The target was a DUF6957 domain-containing protein from Pseudomonas, possibly represented by a single domain, and the binder was a 71-residue minibinder.

Target sequence: MNLAGLVELLSGGERLPGCELAHSDAVALVGFYFPGRAYCLVADWTVVDIAVSPRQLKAVVRRGVTPTLVNALCVIHDSKGRFPRGHWVRTSLGVSFTHDCLFETKNTVYVLMGPGRRVRTDLDVAQSLY

Starting binder sequence: MRQFRDEILEITDEQLALLLRFLRNQGFLARVIYLRPGPGDKRVYRVTAYDDPNAPRSQRARRYRYSELFQ

Here is the predicted structure of the unmutated complex.
Amino acid sequence: MNLAGLVELLSGGERLPGCELAHSDAVALVGFYFPGRAYCLVADWTVVDIAVSPRQLKAVVRRGVTPTLVNALCVIHDSKGRFPRGHWVRTSLGVSFTHDCLFETKNTVYVLMGPGRRVRTDLDVAQSLY
Amino acid sequence: MRQFRDEILEITDEQLALLLRFLRNQGFLARVIYLRPGPGDKRVYRVTAYDDPNAPRSQRARRYRYSELFQ
């Protein structure tokens, strides 16, 4: 993938409001719907839907996940201290995405704080995000 | 130092800032040369990205290698 394609990925897509709650209320929200789960509040996020082949789709479905991940440029708070504040994160593939802001992976529920974007991209482009 | 990419881009300064922030977060160095004005609020830049072999571990973002996610 070239830099022009990367610019389009970083600056394009559908804009979404995300979680508009204060941080303490967002923590209460994730604790209500996912009690006991590790969670991570993030900002400057992009939900990346990956166009996959039928074979690849079967592989992810077998694992109980979807061909979707989140890139976030700013960690606000990680409940387990795994992701330092201000660092970026790229998640594993999502299990579910609910309430327009709760992006569940097998290990962590990411709370998507404030405005962000959702893009659909080809597998080759997603792989350049490494 | 190996180049990752070397391209001429017609983009806004905001798009350039997003690109440079992303490249830095991925552990790349970038050089930018302004070449000429573009249409509207766009400008033409040459952007060269290099691997940074000296990037400290604390500057690297946590990430999952994409190929590993589909194993």

The site on the target had three parts: a largely hydrophobic N-terminal stretch (M1, L3, A4, L6, V7, L10, S11), a middle region where N71, W88 and R90 met the C-terminal L129 and Y130, and a hydrophobic patch around I50, V52, V60, L93 and L123. The starting binder set its first strand and first helix against the N-terminal stretch, reached the middle region with the end of that helix and a loop, and covered the patch with its third helix. All structures and binding effects here were predicted from computer-built interfaces, and none was measured. Edits refer to binder residues, and each design was compared with the incumbent, the best design up to that point.

E7W/A61M on the starting binder: probable impairment of predicted binding. Binder E7, in the first strand, had rested against target N2 and L3 and hydrogen-bonded to the L3 backbone, while binder A61, in the second helix, had no steady contact. The variant could not be placed reliably. Tryptophan cannot accept a hydrogen bond as a carboxylate does, which may have mattered, but the two edits were not separated.

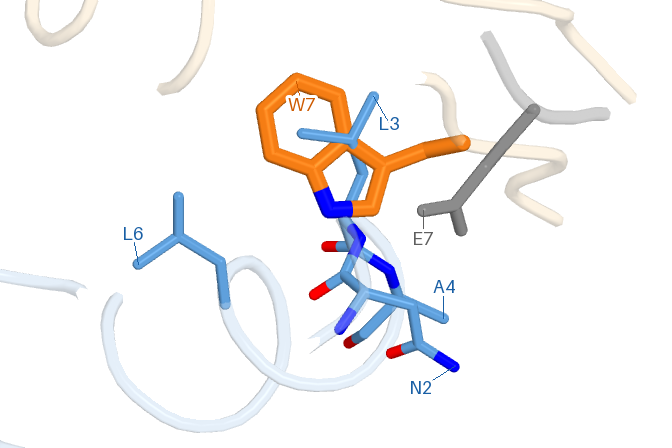
E7W laid onto the earlier design's pose, with the old side chain gray, the new one orange, and target N2, L3, A4 and L6 blue. Each close-up shows one of several predicted models, with close polar atoms joined by dashes; the text goes by what most predictions agree on, which may be fewer bonds.

As for L19Q, this design was predicted to bind more loosely than the incumbent. Binder L19, in the first helix, had nestled among target L3, L6 and V7, and with glutamine no dependable arrangement of the complex emerged. A polar amide was presumably a poor partner for those aliphatic side chains.

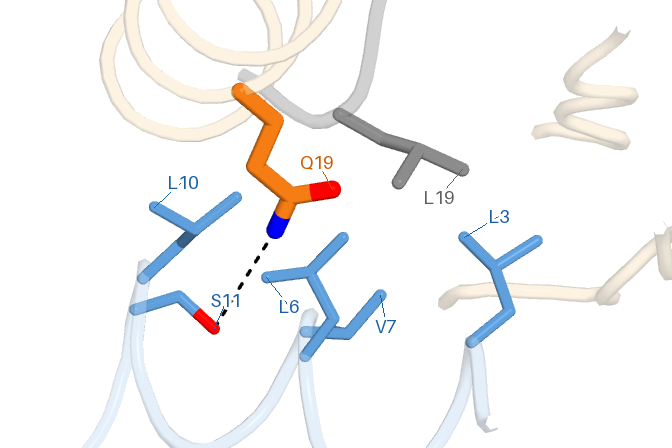
L19Q with target L3, L6, V7, L10 and S11.

Modeling suggested that, upon Q71D, the binder retained its affinity. Its C-terminal glutamine had no steady partner, and aspartate only grazed target R63, so the added charge apparently found little to pair with. Binder R65 lost contact with target Y130, and binder L69 with target S92, at no evident cost. The edit was not kept.

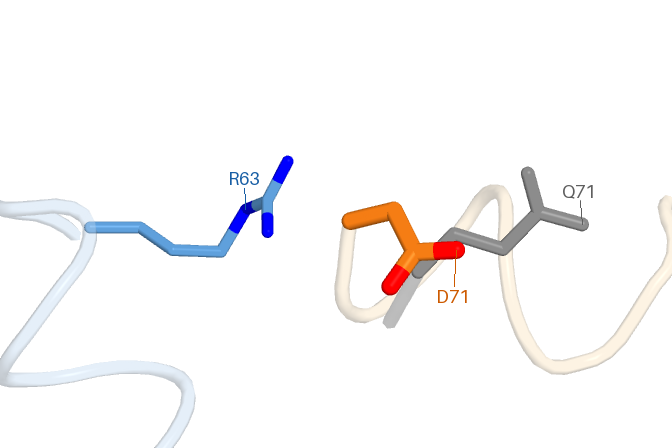
Q71D with target R63.

In simulations of the complex, the F4V variant was predicted to bind more favorably than the incumbent, which it replaced. Neither side chain at this first-strand position touched the target steadily, so direct contacts did not explain the gain. Elsewhere, binder R5 settled against target M1, and target Y130 exchanged binder R65 for binder L69. Valine favors β-strands and may have steadied this one.

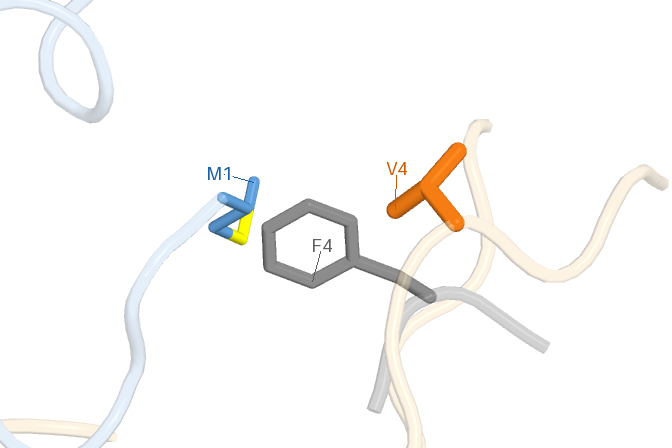
F4V with target M1.

Next came Y66V, which left predicted binding about the same. In the binder's third helix, valine touched target L123 and Q127 as tyrosine had, and added a hydrogen bond from its backbone to Q127. Other gains, including binder F70 against target P67, came with the loss of binder L69's contact with target Y130. The aromatic ring seemed dispensable here, but the F4V design remained the incumbent.

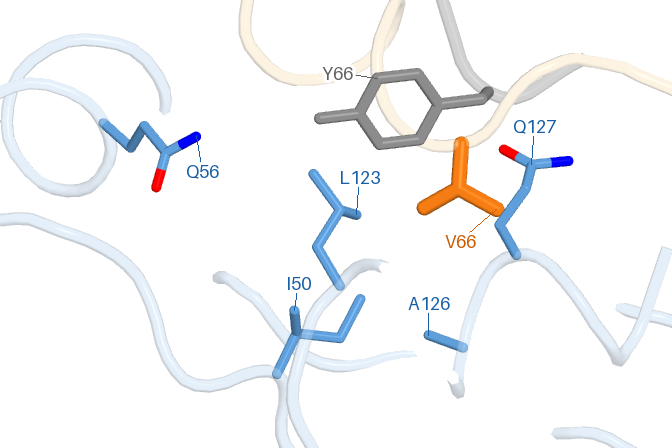
Y66V with target I50, Q56, L123, A126 and Q127.

L23Y on the incumbent: probable severe impairment of modeled binding. Binder L23, in the first helix, had leaned on target M1, and the tyrosine variant had no trustworthy placement. A longer ring with a polar tip may have crowded either the target's N-terminus or the binder's own core.

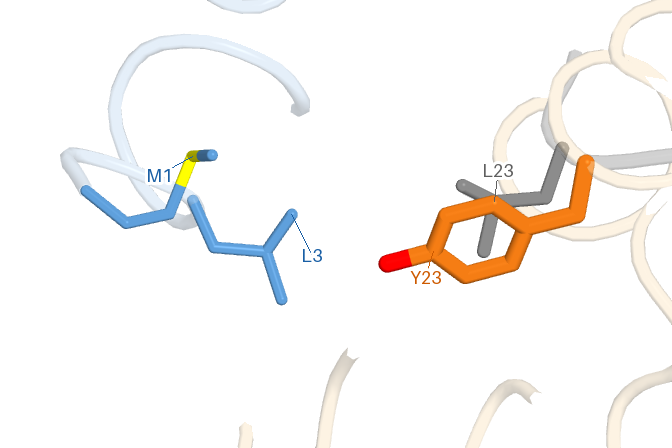
L23Y with target M1 and L3.

Regarding F22H, the binder was expected to hold the target about as tightly as the incumbent, and the edit was set aside. Histidine at this first-helix position lay against target L6, L10 and L129, just as phenylalanine had. A compact, flat ring apparently sufficed, even a more polar one.

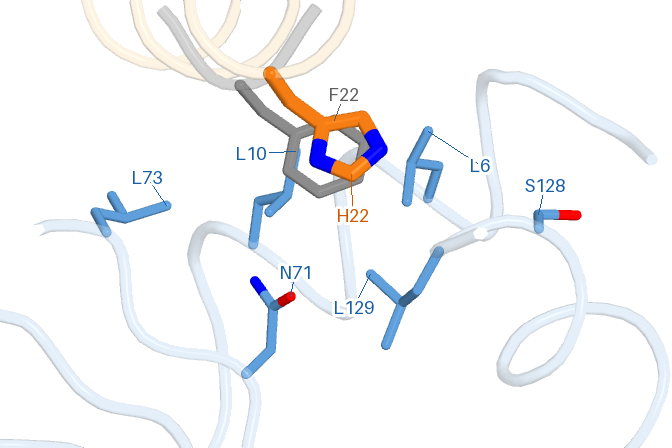
F22H with target L6, L10, N71, L73, S128 and L129.

Modeling indicated that, upon L9H/L69M, the binder lost much of its affinity. Binder L9, in the first strand, had covered target L3 and A4. Binder L69, in the third helix, had touched target L93 and Y130 and hydrogen-bonded through its backbone to target R63. The variant's position on the target was uncertain, and with two separate hydrophobic contacts altered at once, neither edit could be blamed alone.

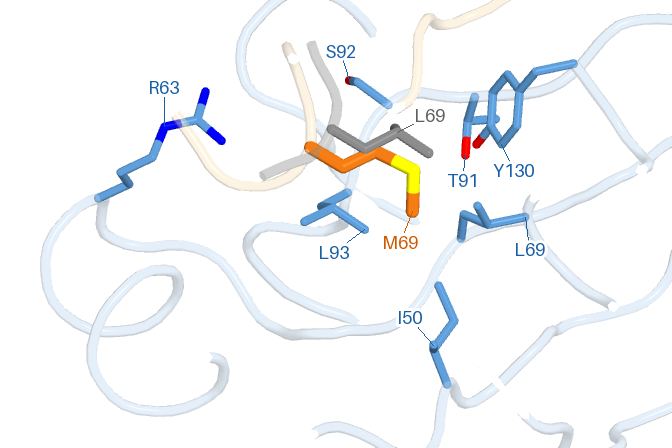
L69M with target R63, L93, Y130 and nearby residues.

In the simulated complex, the L19V/Q59L variant was computed to bind less favorably than the incumbent. Valine kept binder L19's contact with target V7. In the second helix, binder Q59 had made a backbone hydrogen bond to target W88, which leucine merely brushed, and binder Q26 also lost its hydrogen bond to target R90. The cost could have come from valine's shorter reach, the change beside target W88, or both.

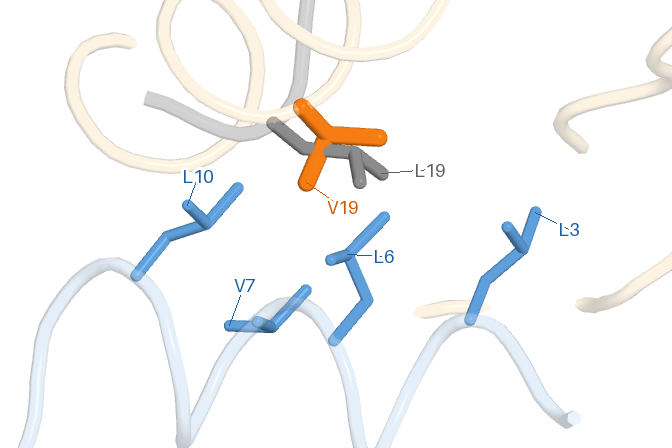
L19V with target L3, L6, V7 and L10.

Consider F28M, which made little difference to predicted binding and was not retained. Binder F28, in the second strand, had touched target M1, whereas methionine found no steady partner. Binder Q26 also slipped off target W88, and binder L69 lost its backbone hydrogen bond to target R63. These contacts seemed to carry little weight in this design.

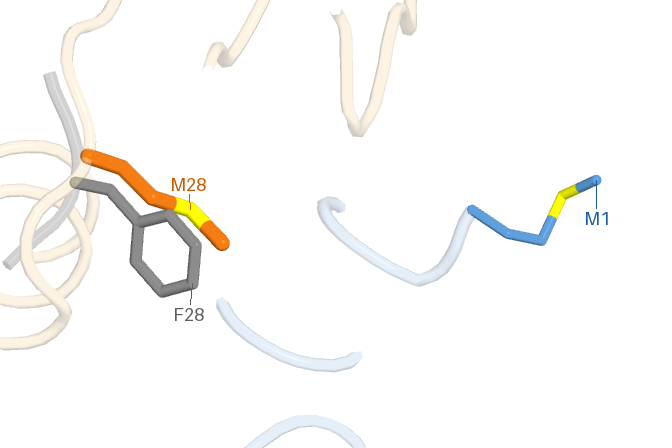
F28M with target M1.

L9F on the incumbent: probably a large loss of computed affinity. Binder L9 had fitted against target L3 and A4, and with phenylalanine the model could not settle on a binding mode. Since the new side chain was still hydrophobic, size or shape was the likelier problem.

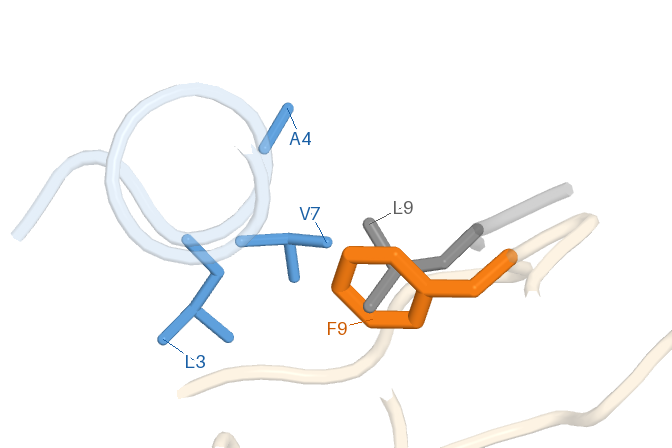
L9F with target L3, A4 and V7.

As for Q26R, this design was predicted to bind more tightly, and it became the incumbent. At the end of the first helix, glutamine had rested on target W88 and hydrogen-bonded to target R90. Arginine stayed on W88 but bonded instead to target N71 and the backbone of target L129, while binder F70 picked up target Q56. Arginine's length and multiple hydrogen-bond donors plausibly let it bridge the target's strand and C-terminal tail.

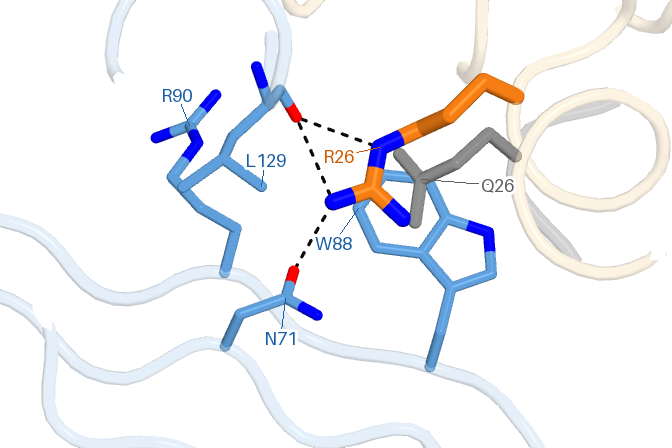
Q26R with target N71, W88, R90 and L129.

Modeling suggested that, upon L19S, the F4V/Q26R binder suffered a steep drop in affinity. Leucine had been in contact with target L3, L6 and V7, and the serine variant gave no reliable complex. Small and polar, serine would be expected to leave that hydrophobic surface poorly covered.

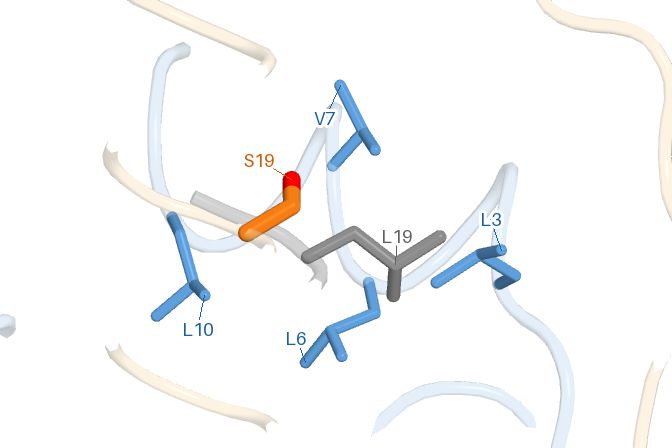
L19S with target L3, L6, V7 and L10.

In simulations, the L19Y variant was predicted to bind far less favorably than the incumbent. It replaced the same leucine facing target L3, L6 and V7, and it too lacked a convincing placement. Added bulk evidently did not help. Together with glutamine and serine, tyrosine suggested that this position needed both nonpolar character and roughly leucine's dimensions.

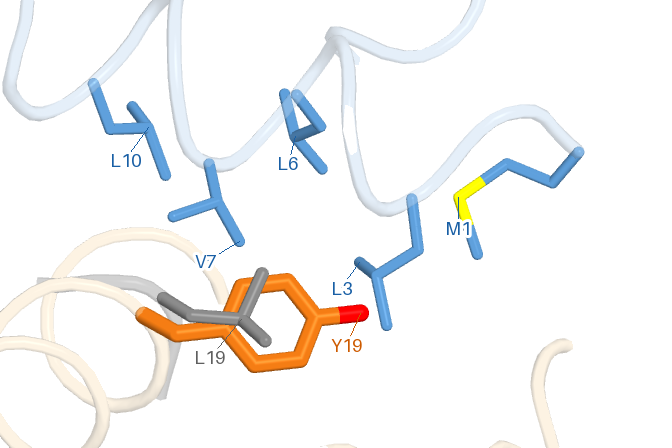
L19Y with target M1, L3, L6, V7 and L10.

Then there was F22Y, which hurt predicted binding. Tyrosine preserved the ring's contacts with target L6, L10 and L129 and added a hydrogen bond to the backbone of target S128, so the contacts alone did not account for the loss. Because histidine had been tolerated, albeit before Q26R, the hydroxyl's extra length or its particular burial seemed a likelier cause than polarity in general.

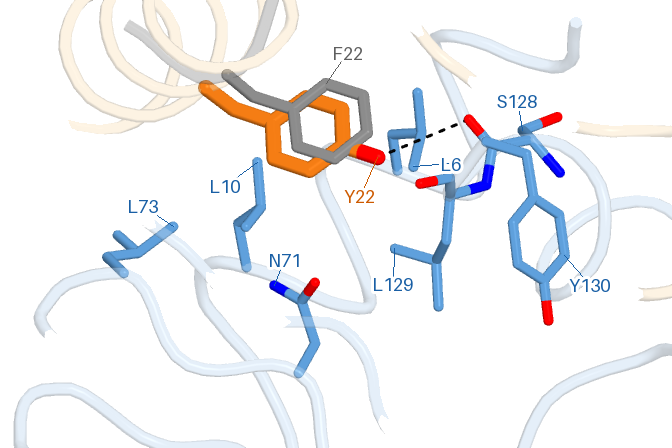
F22Y with target L6, L10, S128, L129 and nearby residues.

R5A/Y64K on the incumbent: probable large improvement in predicted binding, and both edits were carried forward. In the first strand, binder R5 had touched target L3 and hydrogen-bonded to the backbone of target M1, whereas alanine lay against both residues. In the loop, binder Y64 had contacted target R90 and Y130, and lysine kept only R90.

Around these edits, binder V4 met target M1, and binder R26 and F28 closed onto target Y130, with R26 giving up its bond to target L129. Trimming position 5 may have let the target's N-terminus approach, and removing the ring at 64 may have freed its C-terminus for other partners. Neither edit was tried alone, so the credit belonged to the pair.

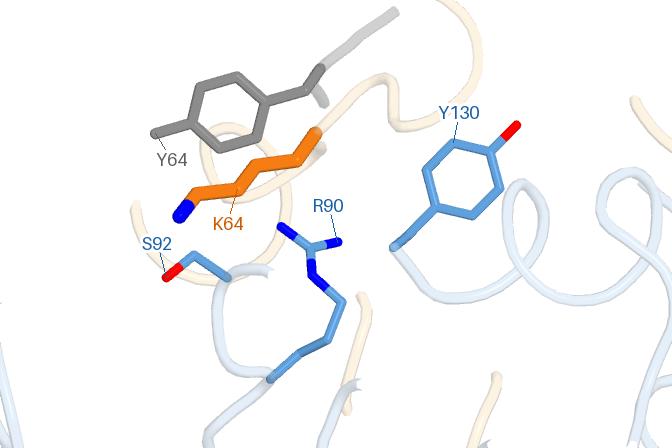
Y64K with target R90, S92 and Y130.

Regarding R63N, the design was computed to bind much like the incumbent, which stayed in place. Binder R63, in the loop before the third helix, had touched target Y130, and asparagine made no lasting contact. Among other shifts, binder R26 moved from target Y130 to the backbone of target L129, and binder L23 reached target L3. The lost loop contact appeared to be minor or compensated.

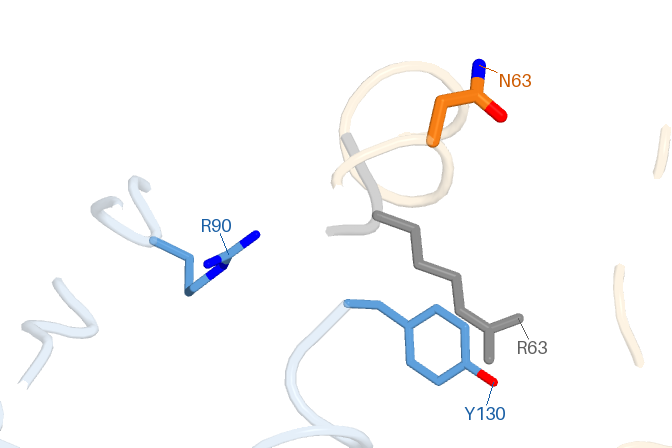
R63N with target R90 and Y130.

Modeling indicated that, upon N25E/F28Y, the binder kept roughly the same affinity, and neither edit was adopted. Binder position 25, in the first helix, stayed against target W88 but lost its backbone hydrogen bond to it. Tyrosine at binder position 28 kept target M1 and let go of target Y130. Binder R26 and Y66 also shed contacts, and it was unclear why these losses cost so little.

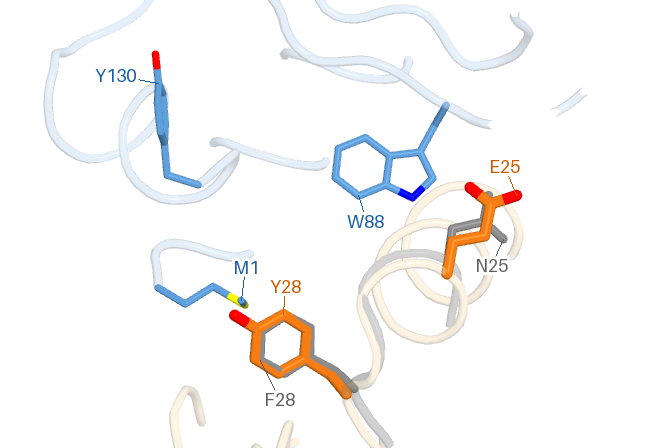
N25E and F28Y with target M1, W88 and Y130.

From simulations of the complex, the E68K variant was expected to bind less favorably than the incumbent. Binder E68, in the third helix, had hydrogen-bonded through its backbone to target R63, while lysine had no steady contact. Binder R26 and F28 came away from target Y130, and binder R62 lost its backbone bond to target R90. As E68's bond had not used its side chain, the charge reversal may have acted indirectly, perhaps by unsettling an already positive stretch of the binder.

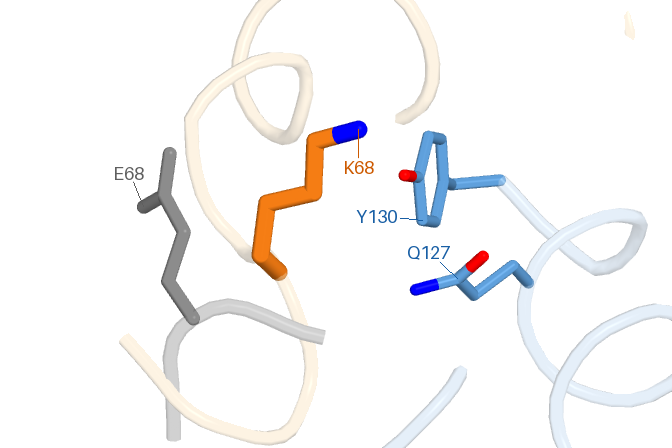
E68K, with the old binder laid onto the new pose, beside target Q127 and Y130.

The best design overall was F4V/R5A/Q26R/Y64K. It was predicted to bind far better than the starting binder, and its interface was modeled with confidence.

Final binder sequence: MRQVADEILEITDEQLALLLRFLRNRGFLARVIYLRPGPGDKRVYRVTAYDDPNAPRSQRARRKRYSELFQ

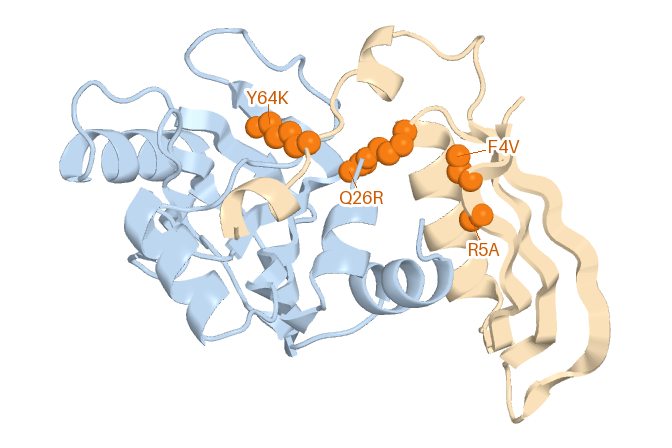
The whole final complex, with the target pale blue, the binder pale orange and the side chains that differ from the start as orange spheres.

The predictions favored, above all, closely fitted aliphatic side chains against the target's N-terminal stretch: binder L9 on target L3 and A4, binder L19 on target L3, L6 and V7, and binder L23 on target M1. Beside them, they favored a compact ring, phenylalanine or histidine, at binder position 22, facing target L6, L10 and L129. In the first strand, the preferred binder had valine at 4 and kept E7 hydrogen-bonded to the target's backbone. In the middle region, the predictions favored arginine at binder position 26, reaching target N71, W88 and the C-terminal backbone. Alanine at 5 and lysine at 64 were favored as a pair. Binder L69 and F70 covered the hydrophobic patch around target L93 and I50, although no design isolated the contribution of either.

The predictions argued against aromatic rings at binder positions 9, 19 and 23, polar side chains at 19, tyrosine at 22 and lysine at 68. They were largely indifferent to the edits tried at binder positions 25, 28, 63, 66 and 71, which looked like the safest places to vary.